Shaping a minibinder for a bacterial polyisoprenoid-binding protein

A tryptophan sits beside a proline on a loop of our target, a bacterial polyisoprenoid-binding protein, at a site made largely of strands. Facing it is a 65-residue minibinder that makes contact through two helices.

Target sequence: MVNTLEQTKTGALTTWAIDPAHTVVEFQAKHMMISTVKGRFPEVDGAIKADLDNIENSSAEITIKAATIDSRNEQRDTHLRSGDFLDVENFPTVTFRTKSIEKIDDTHLKVRGDLTVRGTTRDVSLDTEVNGFAKSPWGQEVVALTATTEINRKDFGLTWNVALEAGGVLVSDKVKFAIELEAVKQA

Starting binder: QSEEDEEEQLEELRRFRRRWARMFRRQLGEMLAAGGPSAEEVREWAREFLEGFRRSLRAFLRRFQ

Computed backbone of the complex, before any changes:
Amino acid sequence: MVNTLEQTKTGALTTWAIDPAHTVVEFQAKHMMISTVKGRFPEVDGAIKADLDNIENSSAEITIKAATIDSRNEQRDTHLRSGDFLDVENFPTVTFRTKSIEKIDDTHLKVRGDLTVRGTTRDVSLDTEVNGFAKSPWGQEVVALTATTEINRKDFGLTWNVALEAGGVLVSDKVKFAIELEAVKQA
Amino acid sequence: QSEEDEEEQLEELRRFRRRWARMFRRQLGEMLAAGGPSAEEVREWAREFLEGFRRSLRAFLRRFQ
Repeated sequence: MVNTLEQTKTGALTTWAIDPAHTVVEFQAKHMMISTVKGRFPEVDGAIKADLDNIENSSAEITIKAATIDSRNEQRDTHLRSGDFLDVENFPTVTFRTKSIEKIDDTHLKVRGDLTVRGTTRDVSLDTEVNGFAKSPWGQEVVALTATTEINRKDFGLTWNVALEAGGVLVSDKVKFAIELEAVKQA
Repeated sequence: QSEEDEEEQLEELRRFRRRWARMFRRQLGEMLAAGGPSAEEVREWAREFLEGFRRSLRAFLRRFQ
């Protein structure tokens, strides 16, 4: 007989591997209120350890290859990868690790964690929506999540992007992130 | 007051539905690209997908009660 009471109280952790083919981190920053500079990190790896009975006991570790930055402008991307900005040769990864999860309601979480960019770690809060669970065409269990946050890039030492803009006009210090994530349950 | 809450809820529901519709279309496209599934395989997948959608929709709607 399975101990139903302990399963209810403690839950069991399940591991969900982030699916890099269906996961993207998008970012944007304002350019003088006239336009928006947009880009993405298309290669996102990591895992979620979920306690679906007690979601606040869950955790995630996310790793992004910094060199994959893609703003749809090769000259700009070369600059963003350089020592003037992300310095991907010395800091090849951007990472996020959860510290705490607050359940707001059945689908909405506030996720706090450590974001490391260019070797600098800062506490950030992600407004996270659990979009739901579905079965893939190949029978895999998939969870879909979205999350948003806003950072000040100068908190990470990212101060050298002025040369990326025509006319000497600066991109805003605030950078908005939108994460679209799918993860596949592991055996 | 309550009218603003209702409009906000409708916007969230619209966003929720668009996200699920996008995922449905994407998975169907991947399934078709993998070699032309049988009609029964498509129906079985769609049934399971919609069960997941209905469950997730119920959880979503509880936010507004």

Every structure here, and every gain, loss or lack of change, is computed rather than measured. All substitutions are in the binder, and each trial is compared with the current lead, initially the starting design.

Trial 1. Problem: Phe49, on helix 2, rests against the target's Ala134. What does p.Phe49Gln do? Solution: It is predicted to destabilize the complex greatly, and Phe49 stays. No reliable binding arrangement emerges, probably because a polar amide is a poor replacement for a ring covering an alanine methyl group.

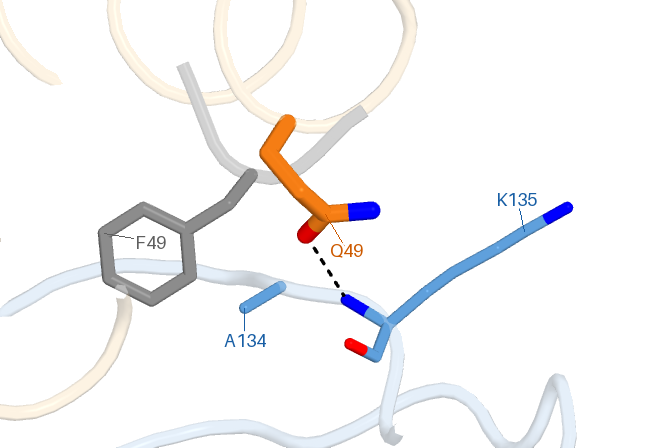
Close-up of p.Phe49Gln with target Ala134 and Lys135, showing the old side chain in gray, the new one in orange and target residues in blue. Throughout, dashed lines are the polar contacts of just the one model drawn; only those that persist from model to model count as bonds in the text.

Trial 2. Problem: Met31, on helix 1, touches the target's loop at Pro137. How does p.Met31Trp fare? Solution: It is predicted to be harmless but no better, and is not kept. The indole reaches target Trp138 as well as Pro137, and binder Arg19 gains a salt bridge to target Glu129. The contacts do not explain why this brings no benefit.

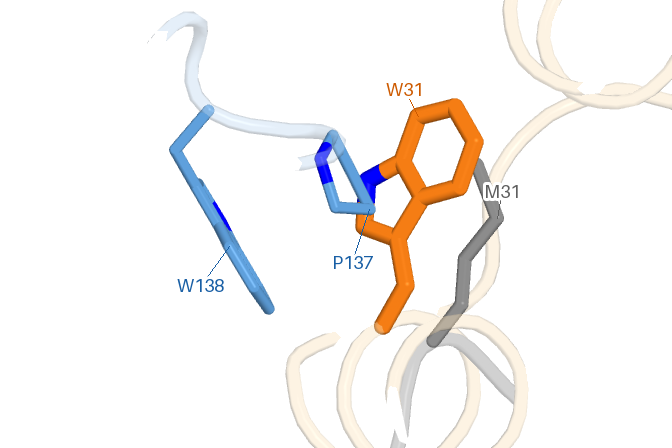
The p.Met31Trp substitution beside target Pro137 and Trp138.

Trial 3. Problem: Arg19, on helix 1, lies against target Asn131 and Thr146 and pairs with Glu180. What follows from p.Arg19Thr? Solution: The expected effect is neutral, so Arg19 remains. Threonine retains only the Asn131 contact. New contacts elsewhere may compensate: binder Met23, Gln27 and Arg63 now reach target Glu182, Ser136 and His108, respectively.

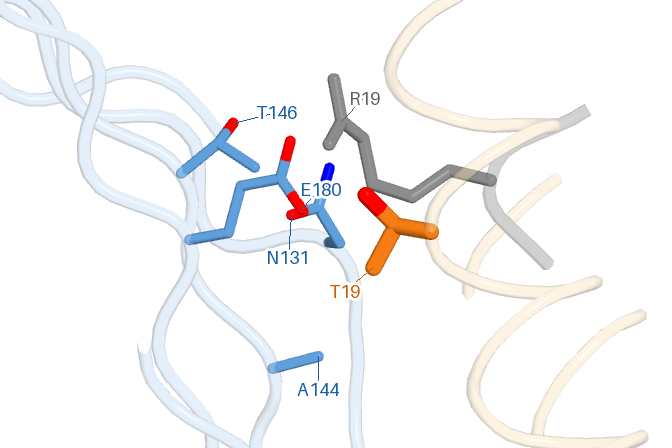
The p.Arg19Thr substitution with target Asn131, Ala144, Thr146 and Glu180.

Trial 4. Problem: Gly52, on helix 2, just grazes target Phe133. Does p.Gly52Ser change anything? Solution: It is expected to help, and joins the current lead. Serine settles against target Ala134, although binder Arg19 loses its packing against target Asn131. A small side chain plausibly fills a gap, and replacing flexible glycine may steady the helix.

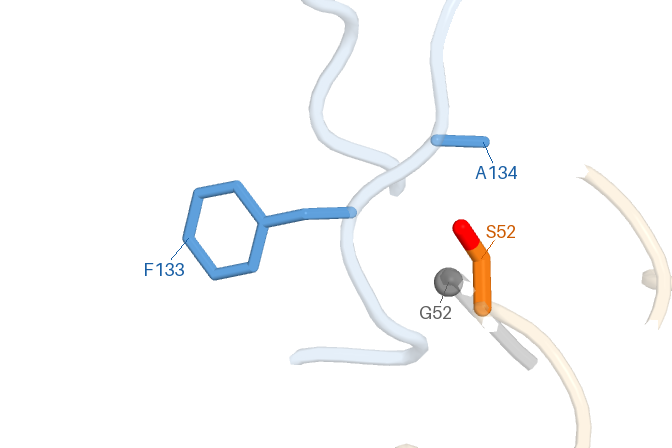
The p.Gly52Ser substitution facing target Phe133 and Ala134.

Trial 5. Problem: Binder Ser52 now meets target Ala134. What happens with p.Ser52Lys? Solution: The change is predicted to be very harmful, and serine is retained. The binder can no longer be placed with confidence, suggesting that a space suited to glycine or serine cannot house a long, charged chain.

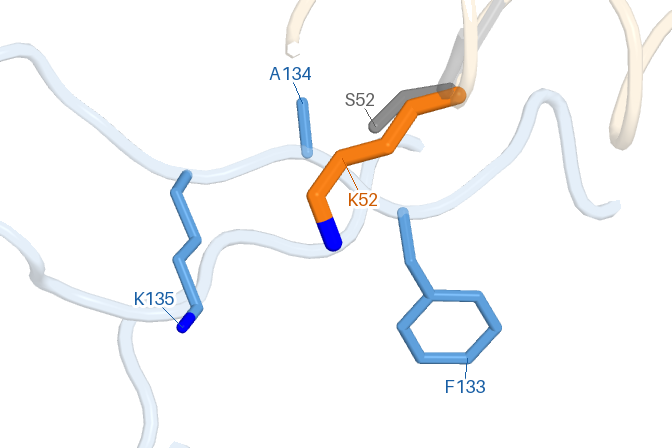
The p.Ser52Lys variant laid onto the earlier pose, with target Phe133, Ala134 and Lys135.

Trial 6. Problem: On helix 1, Arg26 touches and hydrogen-bonds to target His22 and forms a salt bridge with Glu182, while Met31 contacts target Pro137. What comes of p.Arg26Ala + p.Met31Trp? Solution: The pair is predicted to stabilize the complex, and both are carried forward. Ala26 hardly reaches His22, Trp31 spans target Pro137 and Trp138, and binder Gln27 picks up target Ser136. Broader coverage of the loop may contribute, but Trp31 alone was neutral in an earlier background and Ala26 is untested alone, so neither can claim the credit.

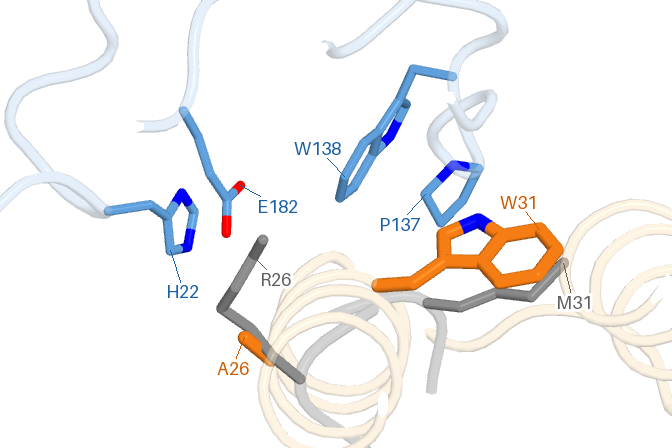
The p.Arg26Ala + p.Met31Trp pair with target His22, Pro137, Trp138 and Glu182.

Trial 7. Problem: On helix 2, Ser52 contacts target Ala134 and Phe60 leans on target Glu129. How does p.Ser52Val + p.Phe60Arg compare? Solution: It is expected to hurt badly, and is dropped. No dependable complex is modelled. Branched valine may crowd the strand, or arginine may fail to replace the ring's packing, and the two effects cannot be separated.

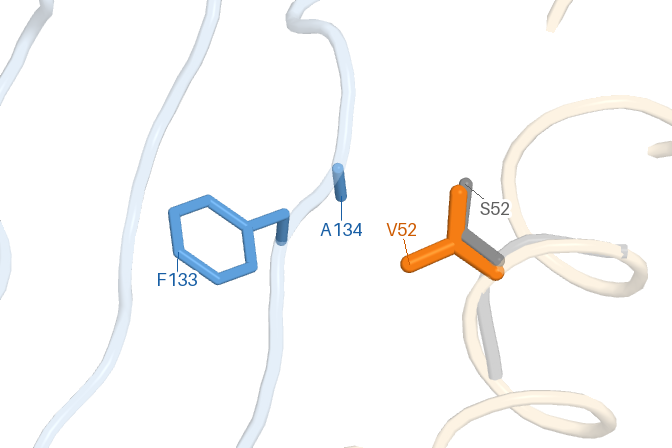
The p.Ser52Val substitution overlaid on the earlier pose, near target Phe133 and Ala134.

Trial 8. Problem: Glu30, on helix 1, hydrogen-bonds to target His22, and binder Phe60 still meets target Glu129. What about p.Glu30Ser + p.Phe60Gln? Solution: Together they are predicted to destabilize the complex severely, and neither is kept. The binder's placement becomes uncertain. Two setbacks involving Phe60 hint that its ring matters, though shortening Glu30 could also be responsible here.

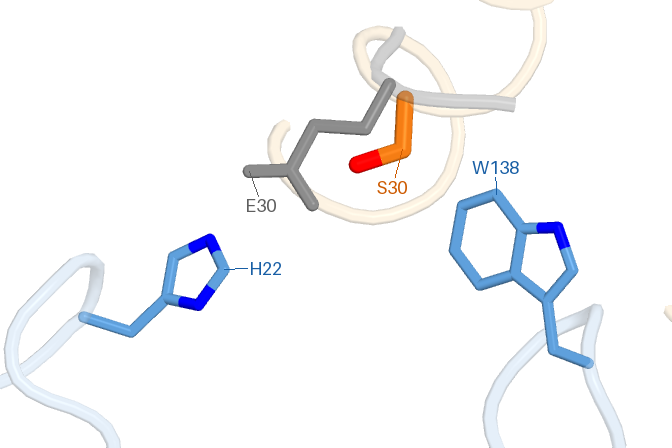
The p.Glu30Ser substitution overlaid on the earlier pose, near target His22 and Trp138.

Trial 9. Problem: Trp20, on helix 1, covers target Asn131, Gly132 and Ala134 and hydrogen-bonds to the Asn131 backbone. Arg63, on helix 2, touches target Asp105 and pairs with Glu129. What does p.Trp20Met + p.Arg63Trp bring? Solution: The combination is predicted to be very harmful, and the current lead stands. It yields no trustworthy arrangement. Methionine lacks the indole's hydrogen-bond donor and tryptophan lacks arginine's charge, so either loss could account for this.

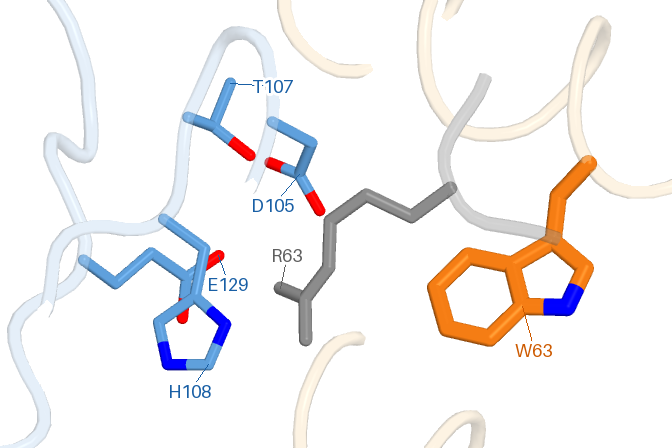
The p.Arg63Trp substitution overlaid on the earlier pose, with target Asp105, Thr107, His108 and Glu129.

Trial 10. Problem: Arg22, on helix 1, forms a salt bridge with target Glu180. What is the effect of p.Arg22Leu? Solution: It is expected neither to help nor to hurt, and Arg22 stays. Leucine makes no lasting contact with the target. The bridge seems to contribute little, as is common for ion pairs exposed to water.

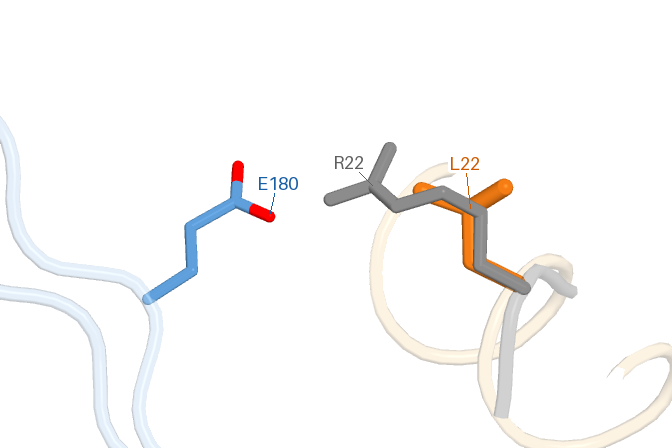
The p.Arg22Leu substitution opposite target Glu180.

Trial 11. Problem: Gln27, on helix 1, lies along target Ser136 and Pro137. Where does p.Gln27Met take us? Solution: It is predicted to be helpful, and enters the current lead. Methionine keeps both contacts and adds target Val142, while binder Trp45 gains target Ser136. A flexible, nonpolar chain probably suits this proline and valine surface better than an amide does.

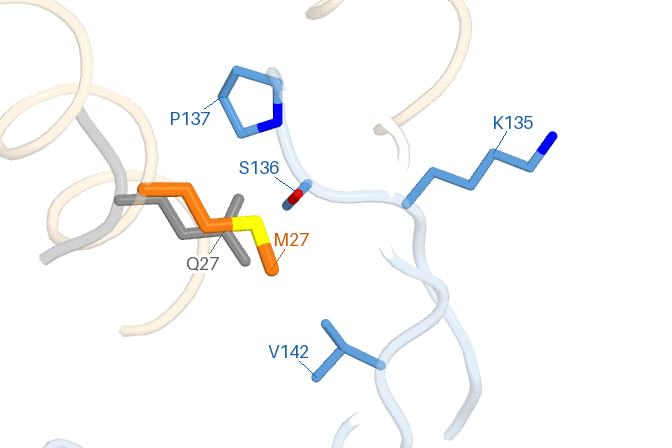
The p.Gln27Met substitution among target Lys135, Ser136, Pro137 and Val142.

Trial 12. Problem: Met23, on helix 1, sits against target Ala144. How does the complex respond to p.Met23Phe? Solution: The substitution is expected to hurt greatly, so Met23 remains. The ring touches target Ala134, Val142, Ala144 and Glu182, and binder Met27 also reaches Ala134. However, binder Arg19 trades its hydrogen bonds to target Asn131 and the Leu145 and Leu181 backbone for a salt bridge with Glu129 and contact with Thr146. The rigid ring may disturb its neighbours at a cost the added packing cannot repay.

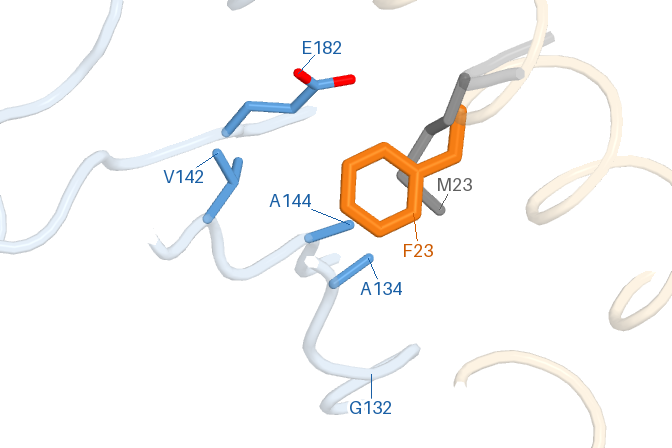
The p.Met23Phe substitution with target Gly132, Ala134, Val142, Ala144 and Glu182.

Trial 13. Problem: Binder Trp31 lies across target Pro137 and Trp138. What would you expect from p.Trp31Val? Solution: It is predicted to be harmful, and Trp31 is retained. Valine touches the same two residues, and binder Glu30 and Pro37 now contact Trp138 too. A short, branched side chain probably covers the loop less well than tryptophan or methionine.

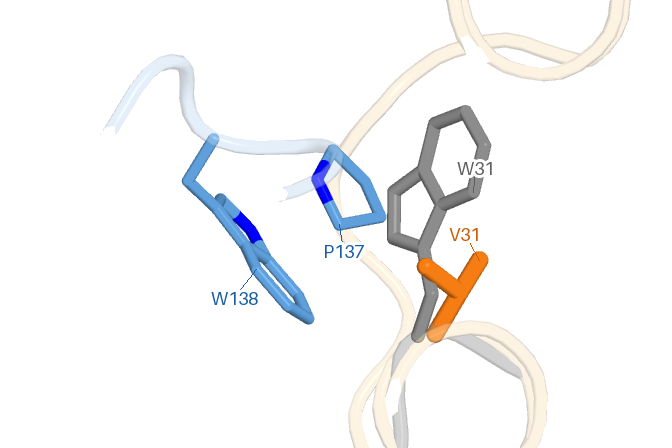
The p.Trp31Val substitution beside target Pro137 and Trp138.

Trial 14. Problem: Trp45, on helix 2, hydrogen-bonds to the backbone of target Lys135 and rests on Ser136 and Pro137. How does p.Trp45Leu fare? Solution: It is predicted to destabilize the complex strongly, and is set aside. No convincing bound position is found. Leucine is also hydrophobic, so the indole's breadth, its hydrogen bond or both appear to matter.

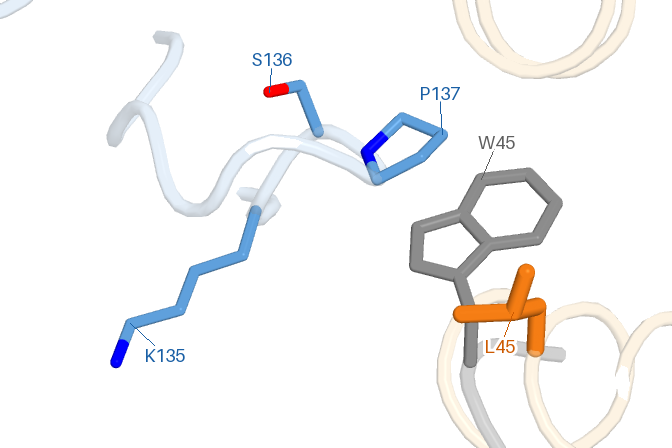
The p.Trp45Leu variant laid onto the earlier pose, with target Lys135, Ser136 and Pro137.

Trial 15. Problem: Ala34, on helix 1, only brushes target Trp138, while binder Trp45 lies along target Lys135 to Pro137. What does p.Ala34Arg + p.Trp45Asp do? Solution: The pair is expected to hurt severely, and is not adopted. The binding geometry is again unresolved. Given the previous trial, losing Trp45 could be explanation enough, but the part played by Arg34 is unknown.

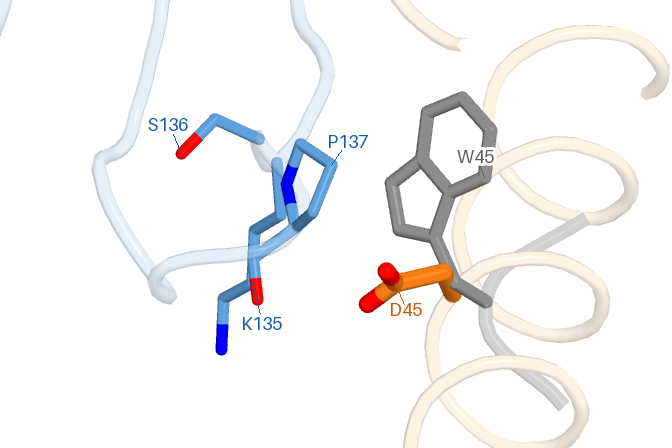
The p.Trp45Asp substitution overlaid on the earlier pose, with target Lys135, Ser136 and Pro137.

Trial 16. Problem: Binder Ala34 remains at the fringe of target Trp138. What follows from p.Ala34Asp? Solution: It is predicted to be harmless, without a gain, and alanine stays. Aspartate touches Trp138 and hydrogen-bonds to it, but the cost of drawing a carboxylate partly out of water may cancel the benefit.

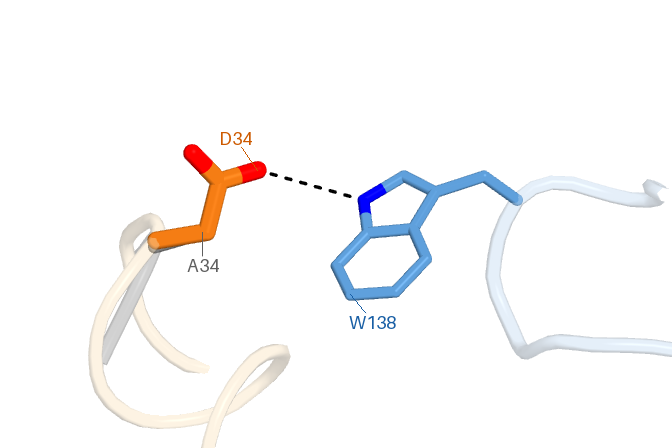
The p.Ala34Asp substitution next to target Trp138.

Trial 17. Problem: Binder Arg19 now hydrogen-bonds to target Asn131 and the backbone of Leu145 and Leu181, and lies against Glu180. What happens with p.Arg19His? Solution: It is expected to hurt, and arginine is kept. Histidine hydrogen-bonds to target Asn131 and Glu182 and touches Ala144 and Glu180, but the backbone bonds are gone. Their loss is a plausible cause, since threonine was tolerated in a design where Arg19 did not make them.

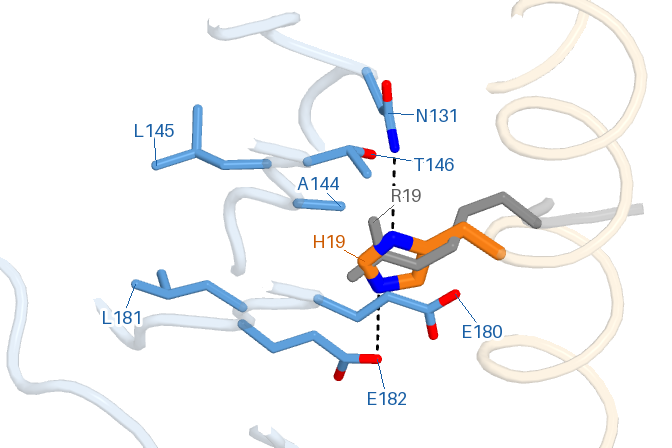
The p.Arg19His substitution with target Asn131, Ala144, Leu145, Thr146, Glu180, Leu181 and Glu182.

The best design comes from trial 11. It carries p.Arg26Ala + p.Gln27Met + p.Met31Trp + p.Gly52Ser and is predicted to be far better than the start, with a confidently modelled interface.

Final binder: QSEEDEEEQLEELRRFRRRWARMFRAMLGEWLAAGGPSAEEVREWAREFLESFRRSLRAFLRRFQ

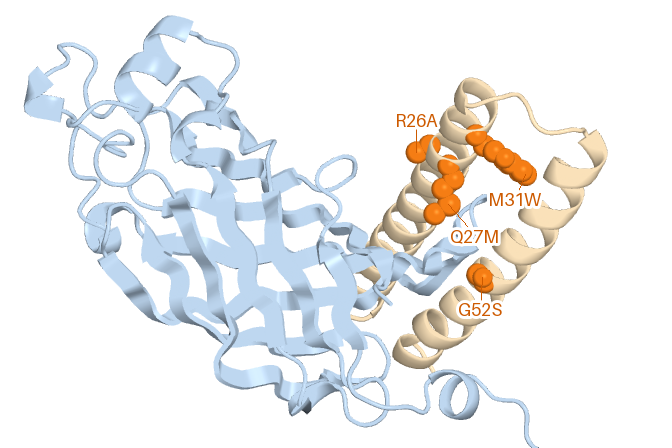
The whole final complex, with the target in pale blue, the binder in pale orange and side chains that differ from the start as orange spheres.

What does this target want? The predictions favor nonpolar cover from its Ala134 to its Trp138. On the binder, that means an aromatic ring at 49, a tryptophan at 45 that also bonds to the target backbone, methionine at 27 and a large side chain at 31. Over the strands they favor a small serine at binder position 52, flexible methionine at 23 and an arginine at 19 that reaches the target backbone. Binder Trp20, Glu30, Phe60 and Arg63 seem worth preserving, though the evidence comes only from paired substitutions.

The salt bridges from binder positions 22 and 26 look dispensable, and an extra hydrogen bond from 34 brings no predicted gain. The predictions argue against glutamine at 49, lysine at 52, phenylalanine at 23, histidine at 19, and short aliphatic replacements for the tryptophans at 31 and 45.